Recognition of a glutathione S-transferase domain protein by an antibody Fv

The target was a glutathione S-transferase domain-containing protein from Bacillota, possibly a single domain of it. Its site combined an exposed, glycine-containing loop with a neighboring strand and flanking helices that carried charged side chains.

Target sequence: MTKLELFYKDVCPYCQKVFRFIDKYNLRDKITFTNISSNPADKDRLIEVGGSVQVPCLFIDDKPMYESSDIIEYLKNNLVK

Starting Fv: VH: QVQLVQSGAEVKKPGSSVKVSCKASGGTSKGKIISWVRQAPGQGLEWMGWINLKVGNTNYAQKFQGRVIITADESSNTAYMELNSLKSEDTAVYYCAKSELFRDPDDDDDYFFVIDIWGQGTMVTVSS VL: DIVLTQTPLSLPVSLGDQASISCRSSQSLLNDNGNTYLHWYLQKPGQSPKLLIYKVSNRVSGVPDRFSGSGSGTDFTLKISRVEAEDLGVYFCSQGFPTKRTTFGAGTKLELK

Here is the predicted structure of the unmutated complex.
Amino acid sequence: MTKLELFYKDVCPYCQKVFRFIDKYNLRDKITFTNISSNPADKDRLIEVGGSVQVPCLFIDDKPMYESSDIIEYLKNNLVK
Amino acid sequence: QVQLVQSGAEVKKPGSSVKVSCKASGGTSKGKIISWVRQAPGQGLEWMGWINLKVGNTNYAQKFQGRVIITADESSNTAYMELNSLKSEDTAVYYCAKSELFRDPDDDDDYFFVIDIWGQGTMVTVSS
Amino acid sequence: DIVLTQTPLSLPVSLGDQASISCRSSQSLLNDNGNTYLHWYLQKPGQSPKLLIYKVSNRVSGVPDRFSGSGSGTDFTLKISRVEAEDLGVYFCSQGFPTKRTTFGAGTKLELK
């Protein structure tokens, strides 16, 4: 099973764009959500592994994918029937 | 201060392979991404690919896909670039380069990596 | 891959001149977070490249204020207000972001007339 972790922050319009897609297709139970606003260790992990603090960022089996449009395309192609 | 030290110059025959090493040493570095960039004599910079030393994933330039293999040994802080099926047009100086963490002073949450530290370069000459 | 087109490829100057170097991207470099990760490097003869400007307009520590970068979207400019001898060499623009492929422009050689 592919491990999916979506990094986000409070007040993030592009994160909300991804959340709306996730909710439209009922994907929440397939994705771990990690708020970098509330945990400095998660923010540091995003920077160290991902290479930037930018959100949204989807970790796919611990490999980072940035940009909301790319993330949505991945979810559409791999998780939506 | 972080330094990148590369292996020495190589002379290769067409059709063979070359493997260049790049060891990071000294200072403290938050960057985990090593890029390889080459420069043919009198020409510009040509990015070949990168590796994330922490995760081990790679990304290659389209031109080099299928011919380049970038690997790393995290325990020794060393990255390697192997270029296969060498041709005379592969004669170039090959650089490793490390991305370093920058913070935008005008955007209190913009942390990002950019290529900043370069090795000394390794001349690879391909001749018959 | 994103193509960066630099103009001019050669820029002959006299010391004290203003110099202007253009970099055009084949597609917009604007990220979700509103930032643009377009950078400028200088390579002096026999040396490795050195980062001068990151994110369009931010000078690296120690880079003189006669260097300035500007632009957005697809069009970017590096200016040198008064060229000094140590400024001669080849200037490259670069774009890159983690998880994405990096590209360089072909370079602009700043040289004496």
């Amino acid at each position: 099973m592919t491990k999916l972790e979506l990094f986000y922050k409070d007040v993030c319009p592009y994160c909300q764009k991804v959340f709306r897609f996730i909710d439209k297709y009922n994907l929440r139970d397939k994705i771990t959500f990690t708020n970098i606003s509330s945990n400095p260790a998660d923010k540091d992990r995003l920077i160290e592994v991902g290479g930037s603090v930018q959100v949204p960022c989807l970790f796919i089996d611990d490999k980072p994918m940035y940009e909301s449009s790319d993330i949505i395309e991945y979810l559409k192609n791999n998780l939506v029937k | 201060q972080v330094q990148l030290v590369q292996s020495g110059a190589e002379v290769k025959k067409p059709g063979s392979s070359v493997k260049v090493s790049c060891k990071a040493s000294g200072g403290t570095s938050k960057g985990k991404i090593i890029s390889w960039v080459r420069q043919a004599p009198g020409q510009g910079l040509e990015w070949m690919g990168w590796i994330n030393l922490k995760v081990g994933n790679t990304n290659y330039a389209q031109k080099f896909q299928g011919r380049v293999i970038i690997t790393a040994d995290e325990s020794s802080n060393t990255a390697y670039m192997e270029l296969n099926s060498l041709k005379s047009e592969d004669t170039a100086v090959y650089y490793c380069a490390k991305s370093e963490l920058f913070r935008d002073p005008d955007d209190d949450d913009d942390y990002f990596f950019v290529i900043d530290i370069w090795g000394q370069g390794t001349m690879v000459t391909v001749s018959s | 891959d994103i193509v960066l087109t630099q103009t001019p490829l050669s820029l002959p100057v006299s010391l004290g001149d203003q110099a202007s170097i253009s970099c055009r991207s084949s597609q917009s470099l604007l990220n979700d977070n509103g930032n643009t990760y377009l950078h400028w490097y200088l390579q002096k003869p026999g040396q490795s490249p050195k980062l001068l400007i990151y994110k369009v307009s931010n000078r690296v520590s120690g880079v003189p204020d006669r260097f300035s970068g500007s632009g957005s979207g697809t069009d970017f400019t590096l200016k040198i207000s008064r060229v000094e001898a140590e400024d001669l060499g080849v200037y490259f623009c670069s774009q890159g972001f983690p998880t994405k492929r990096t590209t360089f422009g072909a370079g602009t050689k700043l040289e004496l007339k």

All structures and binding effects described here were inferred by computation, and none was observed in an experiment. Antibody residues are marked VH or VL and numbered sequentially along each chain; unmarked residues belong to the target.

In the starting model, VH CDR3 lay against K43, I47 and the loop from G51 to V53, while VH CDR2 reached V49 and K63. VL CDR1 made hydrogen bonds to Q54, E67 and S68, and VL CDR3 spanned the loop, P64 and Y66.

The first mutant, VH N57R, replaced an asparagine that rested against K63. As far as predicted binding went, the mutation was detrimental. No reliable model of the complex emerged, although a long, positive side chain beside a lysine was a plausible cause. The starting design was kept.

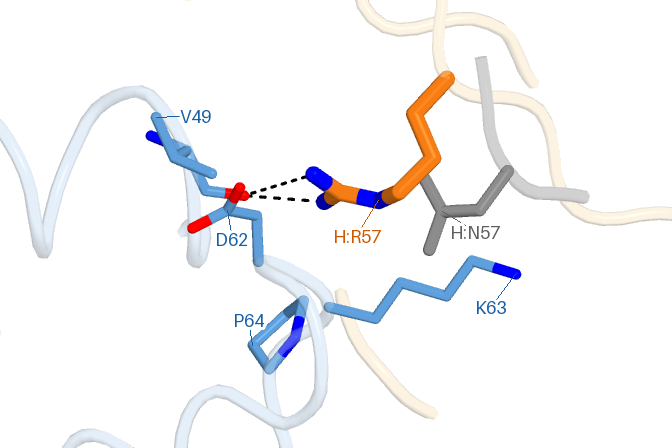
VH N57R near target D62, K63 and P64, with the old side chain in gray, the new one in orange and target residues in blue. Each close-up shows one of several predicted models, with close polar atoms joined by dashes; the text counts only contacts that most of the models share.

The next mutant combined VL F97Y and VL P98Y. The phenylalanine had touched S52, Q54 and Y66, and the proline G51. The pair compromised predicted affinity and was dropped. The Fv could not be placed with confidence, so no contacts explained the loss, and neither tyrosine could be singled out.

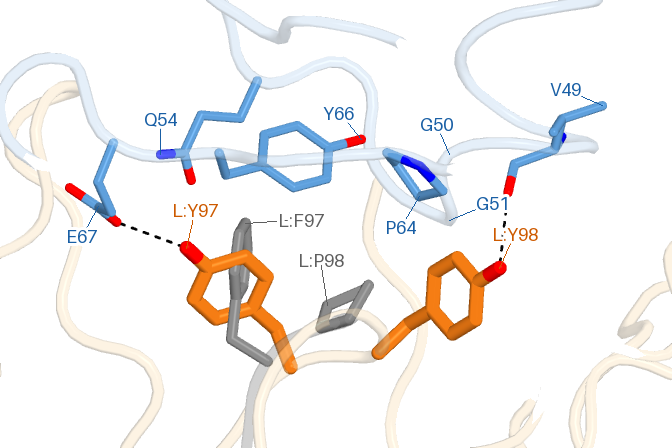
VL F97Y and VL P98Y near target G51, Q54 and Y66.

VL N31S shortened a residue hydrogen-bonded to Q54 and E67, and the accompanying VL T99S trimmed one lying against P64 and Y66. The computed result was essentially no effect, and neither was adopted. VL S31 bonded to Q54 alone and VL S99 only grazed its neighbors, but VL P98 gained contact with Y66, perhaps in compensation.

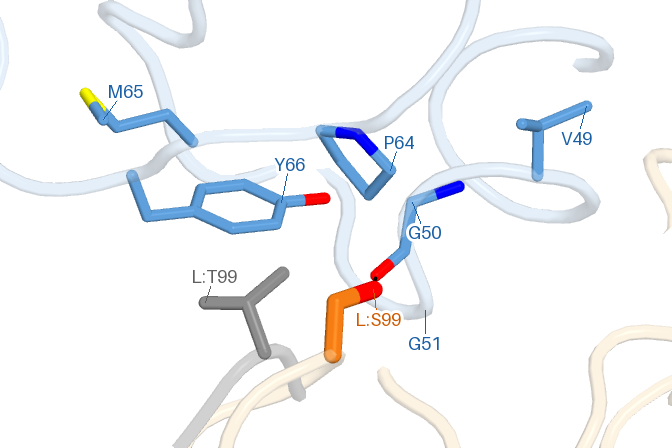
VL T99S beside target G50, P64 and Y66.

VL P98K changed only the proline that sat on G51. In this mutant, predicted binding was weaker than in the best design so far, still the starting Fv. The geometry of the complex was uncertain. Proline restricts the backbone, so a flexible, charged lysine may have unsettled VL CDR3.

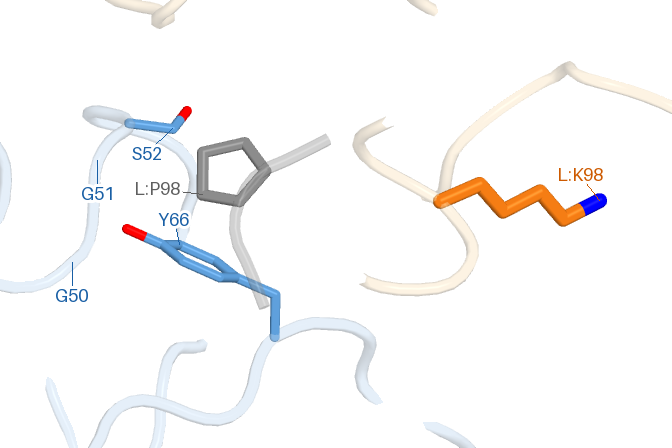
VL P98K, laid onto the earlier design's pose, near target G51, S52 and Y66.

VH K32T removed a lysine that only brushed E48. For modelled binding, the mutation was about neutral, and it was not kept. Threonine made similarly marginal contact, while VH Y111 lost its packing against K43. The lysine had apparently gained little from the nearby acid.

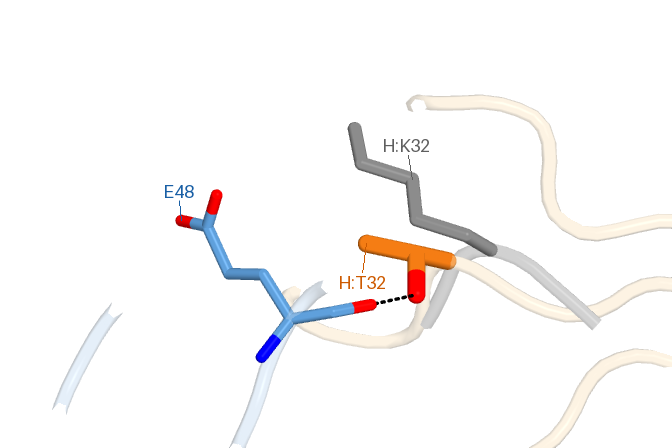
VH K32T beside target E48.

VH K32H replaced the same lysine, this time together with VL T99V at the threonine touching P64 and Y66. The two mutations boosted predicted affinity, and the mutant became the best design so far. The histidine had no persistent partner, whereas the valine settled against G50 and P64. VH Y111 lost contact with K43, and VL N31 its hydrogen bond to E67. Valine has a methyl in place of threonine's hydroxyl, which may have suited this glycine and proline surface, but neither mutation was tested alone.

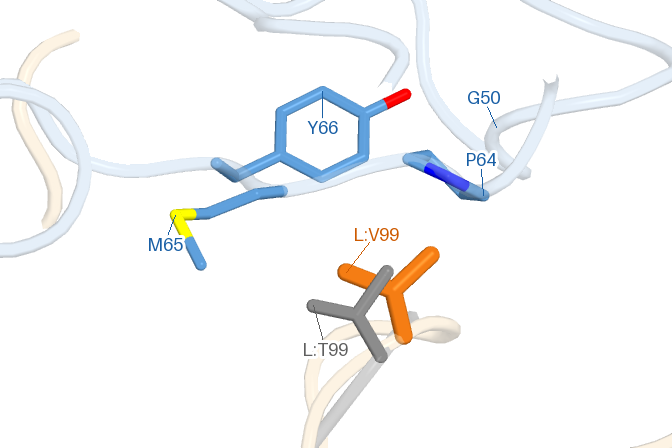
VL T99V beside target G50, P64 and Y66.

On that background came VH D109G and VH Y111L. The aspartate had formed a salt bridge with K43; the tyrosine had covered I47 and V53, with its backbone bonded to S52 and V53. The predicted effect was unfavorable, and both were discarded. The Fv shifted, leaving the glycine without a partner and the leucine against D44 and I47. VH R103 gained a salt bridge to D44, but VH K54 lost one to E48 and VH F113 lost its backbone bond to G51. The original pair probably helped hold VH CDR3 in register.

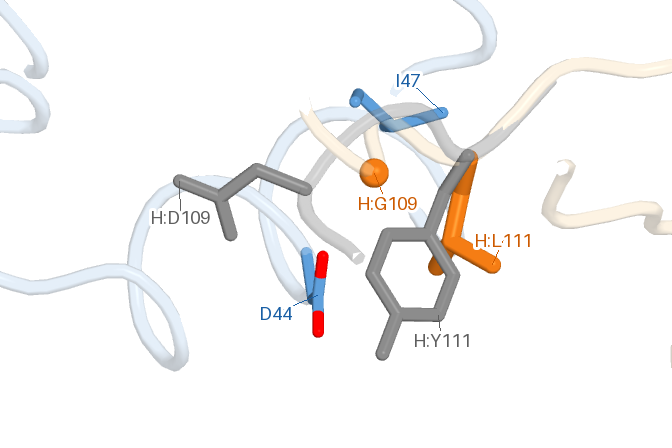
VH D109G and VH Y111L near target D44 and I47, with the old binder laid onto the new pose.

VH F113Y was then paired with VL N33D. The phenylalanine lay on I47 and G51, and the asparagine was hydrogen-bonded to Q54. Modelled binding was weaker than in the best design so far, which stood. The tyrosine preserved the old contacts and added none, the aspartate touched Q54 without the hydrogen bond, and VH Y111 lost its backbone bond to S52. Those uncompensated losses may have accounted for the decline.

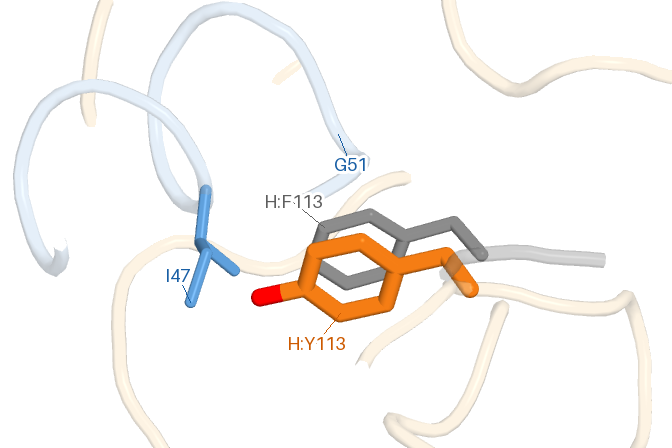
VH F113Y against target I47 and G51.

Another mutant carried VH Y111R, VH F113N, VL L30R and VL P98N. It replaced both aromatic rings on I47, a leucine at the fringe of E67 and the proline on G51. In terms of predicted binding, the set was detrimental and was rejected. Backbone bonds to V53 and G51 survived, and VH R111 still touched I47, though close to the like charge of K43. VL R30 remained peripheral. Both asparagines gave up their predecessors' packing, which was a likely cost.

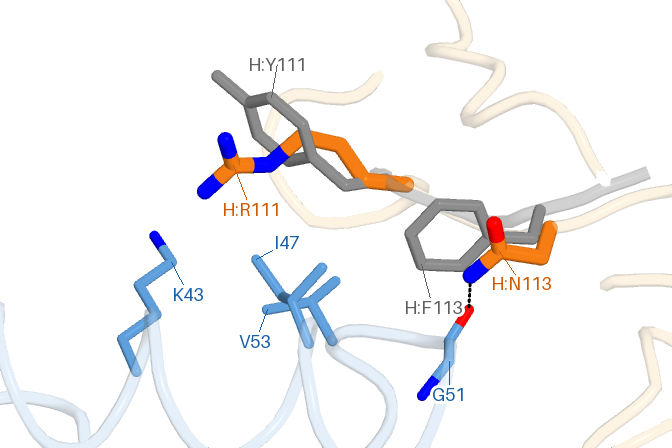
VH Y111R and VH F113N near target K43, I47, G51 and V53.

VH Y111R and VL N33D were next combined with VH I115P and VH D116A. The first two altered residues facing I47 and V53, and Q54, respectively; the others had no lasting target contact. Together they raised predicted affinity, and all four were carried forward. VH R111, still near K43, now formed a salt bridge with D44 while keeping I47 and the backbone bond to V53. VL D33 simply rested on Q54. VH H32 bonded to E48, VH F112 and VL Y37 engaged S52, and VL F97 lost its contacts. The proline and alanine stayed off the target but may have reshaped VH CDR3 to accommodate the arginine; the individual contributions were not separable.

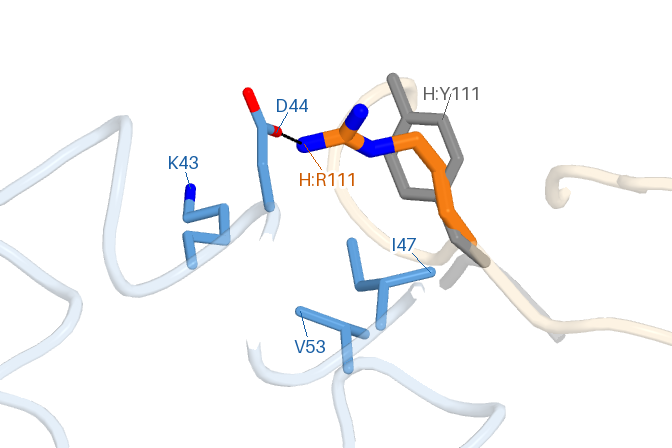
VH Y111R among target K43, D44, I47 and V53.

The following mutant joined VH D104S, at a position away from the interface, to VH F113Y on I47 and G51. The prediction was favorable, making this the best design so far. The serine found no partner, but the tyrosine now added packing and a hydrogen bond to E48, which lost its salt bridge with VH K54. The earlier tyrosine had not reached E48, suggesting that the hydroxyl's value depended on its surroundings. Removing the aspartate's charge may also have helped.

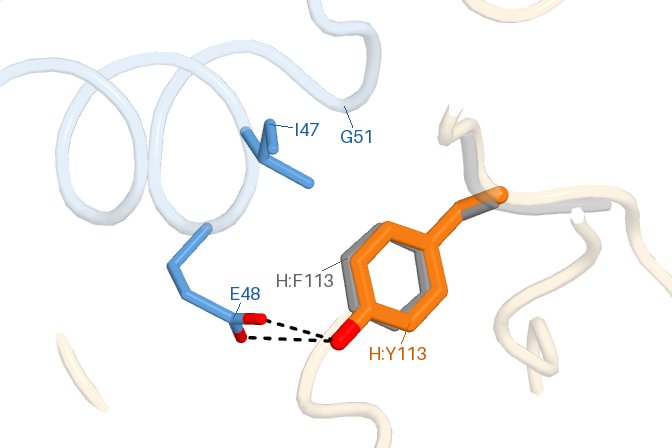
VH F113Y against target I47, E48 and G51.

VL G96N added a side chain to a glycine that made no regular contact with the target. Predicted binding was far weaker than in the best design so far, and glycine stayed. The asparagine did not engage the target either. VL F97 regained its old contacts, but VH N52, VH N57 and VH T58 lost hydrogen bonds to E48, D62 and K63, respectively. Extra bulk or reduced backbone freedom may have tilted the Fv.

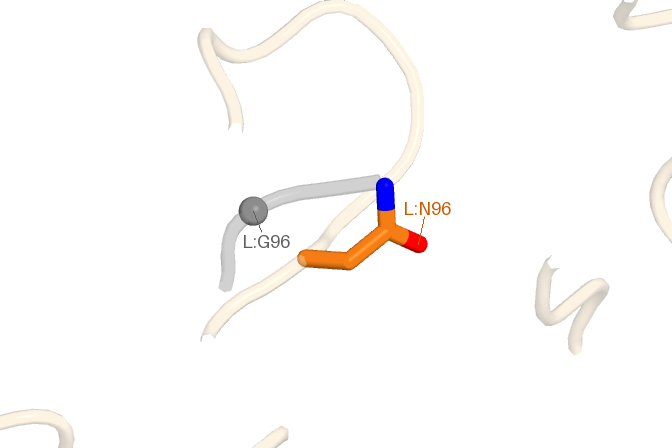
VL G96N, with no target residue close enough to be drawn.

VH R111L removed the arginine paired with D44, while VH P115I restored isoleucine at a noncontacting position. As far as computed binding went, the combination was highly detrimental and was set aside. Leucine retained I47 and the backbone bond to V53 but could not form the salt bridge. VH Y113 also yielded E48 to VH K54, and VL P98 left S52. Loss of the charge, the proline's rigidity or both probably lay behind the fall.

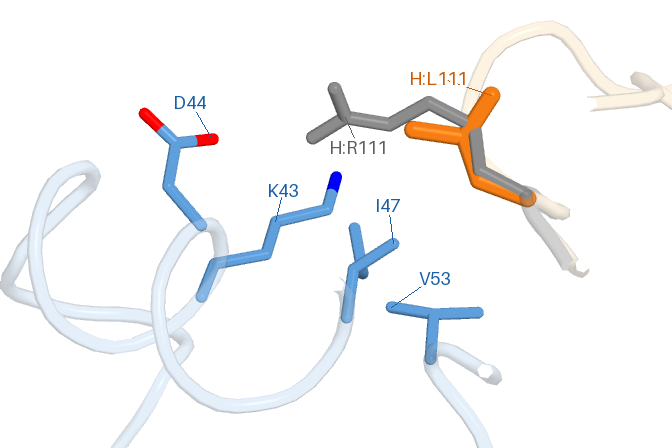
VH R111L near target K43, D44, I47 and V53.

VH N59L, VH D109N, VH R111Y and VL V99L were introduced together. The old residues had, in order, grazed K63, paired with K43, paired with D44, and lain against Q54, Y66 and E67. These mutations severely compromised predicted affinity, and none was kept. No dependable arrangement of the complex was found. Removing the charged partners of both K43 and D44 was a reasonable suspect, though the leucines could have contributed.

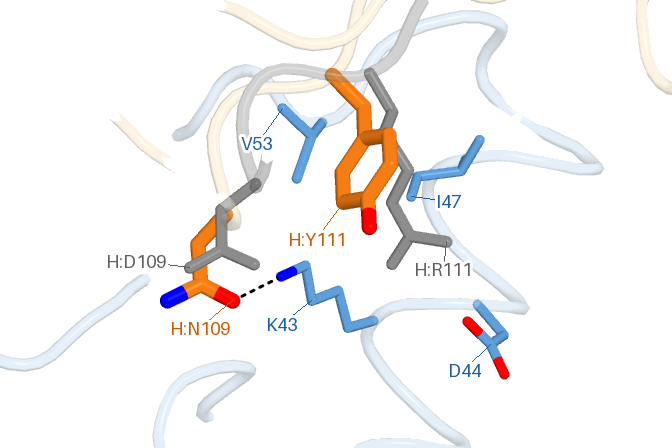
VH D109N and VH R111Y near target K43, D44, I47 and V53.

VL D33E lengthened the aspartate resting on Q54 by one methylene. Its predicted effect was favorable, and the mutant became the best design so far. Glutamate formed a salt bridge with K9, touched Q54 and V55, and hydrogen-bonded to the V55 backbone. VL D32 and VL N35 also gained contacts with Q54, while VH T58 lost its bond to K63. Because the charge was unchanged, the benefit most likely came from reach.

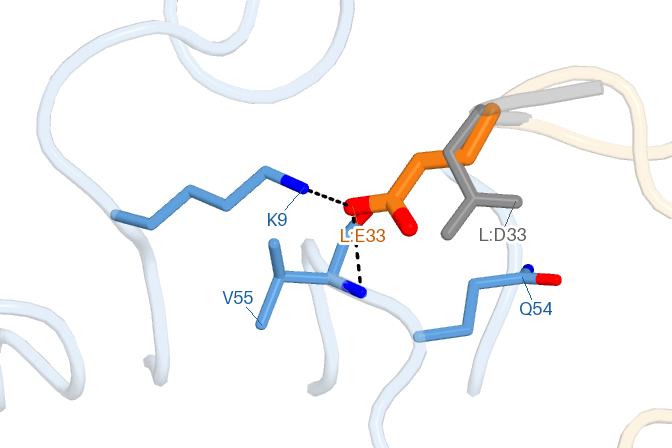
VL D33E among target K9, Q54 and V55.

VL N35P and VL P98Q replaced an asparagine bonded to Q54 and the proline lying on G51 and S52. In this mutant, binding was expected to be far weaker than in the best design so far, and both were rejected. The new proline only skimmed S52, and the glutamine lay against Y66. Despite some gains elsewhere, VL N31 lost its packing with E67 and VL D32 its backbone bond to that residue. Adding a proline to one loop and removing one from another may have distorted both.

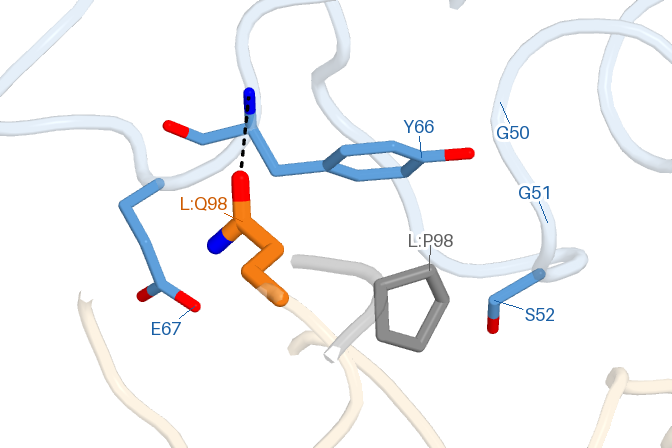
VL P98Q near target G51, S52, Y66 and E67.

VH I33V and VH T58I altered residues in glancing contact, the first with E48 and G51 and the second with K63. For predicted binding, the pair was strongly detrimental. Neither new side chain held a target contact. VH Y113 lost its hydrogen bond to E48, VL N31 traded E67 for Q54, and VL D32 left Q54. These changes hardly explained so large a loss, though the original residues may have supported the binding loops.

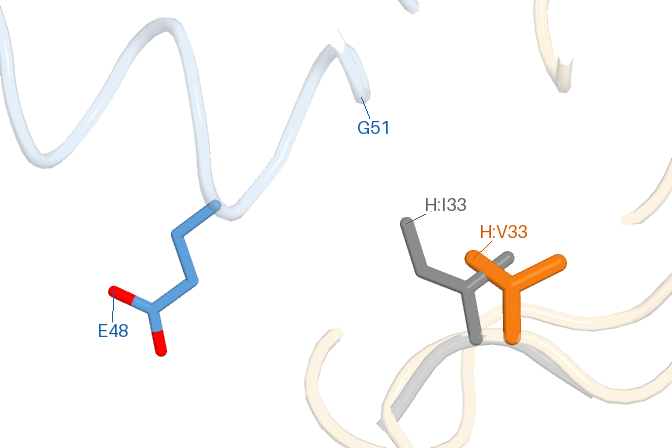
VH I33V near target E48 and G51.

The best design overall was therefore the VL D33E mutant, which had a confidently modelled interface and was predicted to bind far better than the starting Fv. Relative to the start, it carried VH K32H, VH D104S, VH Y111R, VH F113Y, VH I115P, VH D116A, VL N33E and VL T99V.

Final Fv: VH: QVQLVQSGAEVKKPGSSVKVSCKASGGTSKGHIISWVRQAPGQGLEWMGWINLKVGNTNYAQKFQGRVIITADESSNTAYMELNSLKSEDTAVYYCAKSELFRSPDDDDDRFYVPAIWGQGTMVTVSS VL: DIVLTQTPLSLPVSLGDQASISCRSSQSLLNDEGNTYLHWYLQKPGQSPKLLIYKVSNRVSGVPDRFSGSGSGTDFTLKISRVEAEDLGVYFCSQGFPVKRTTFGAGTKLELK

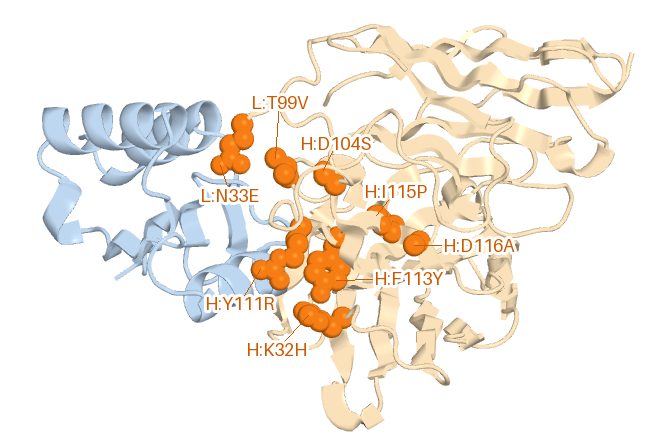
The whole final complex, with the target in pale blue, the Fv in pale orange and side chains that differ from the start as orange spheres.

The predictions favored a binder that held the target's central loop through backbone hydrogen bonds to G51 and V53, covered I47, and matched the surrounding charges. In VH, this meant aspartate at 109 for K43, arginine at 111 for D44 and I47, and tyrosine at 113 for I47 and E48. The arginine and tyrosine featured in gains only when VH P115 and VH A116 were also present. In VL, the models preferred a long acid at 33 for K9 and V55, the only gain traced to a single mutation, along with proline at 98 and a compact, nonpolar valine at 99. Polar residues at VL 32, 35 and 37 supplied hydrogen bonds to S68, Q54 and S52.

The predictions disfavored arginine at VH 57 beside K63, asparagine in place of VL G96, and every mutant that replaced VL P98 or removed the charged partners of K43 or D44. They also argued for caution at residues that scarcely met the target, since some of the largest computed losses arose there.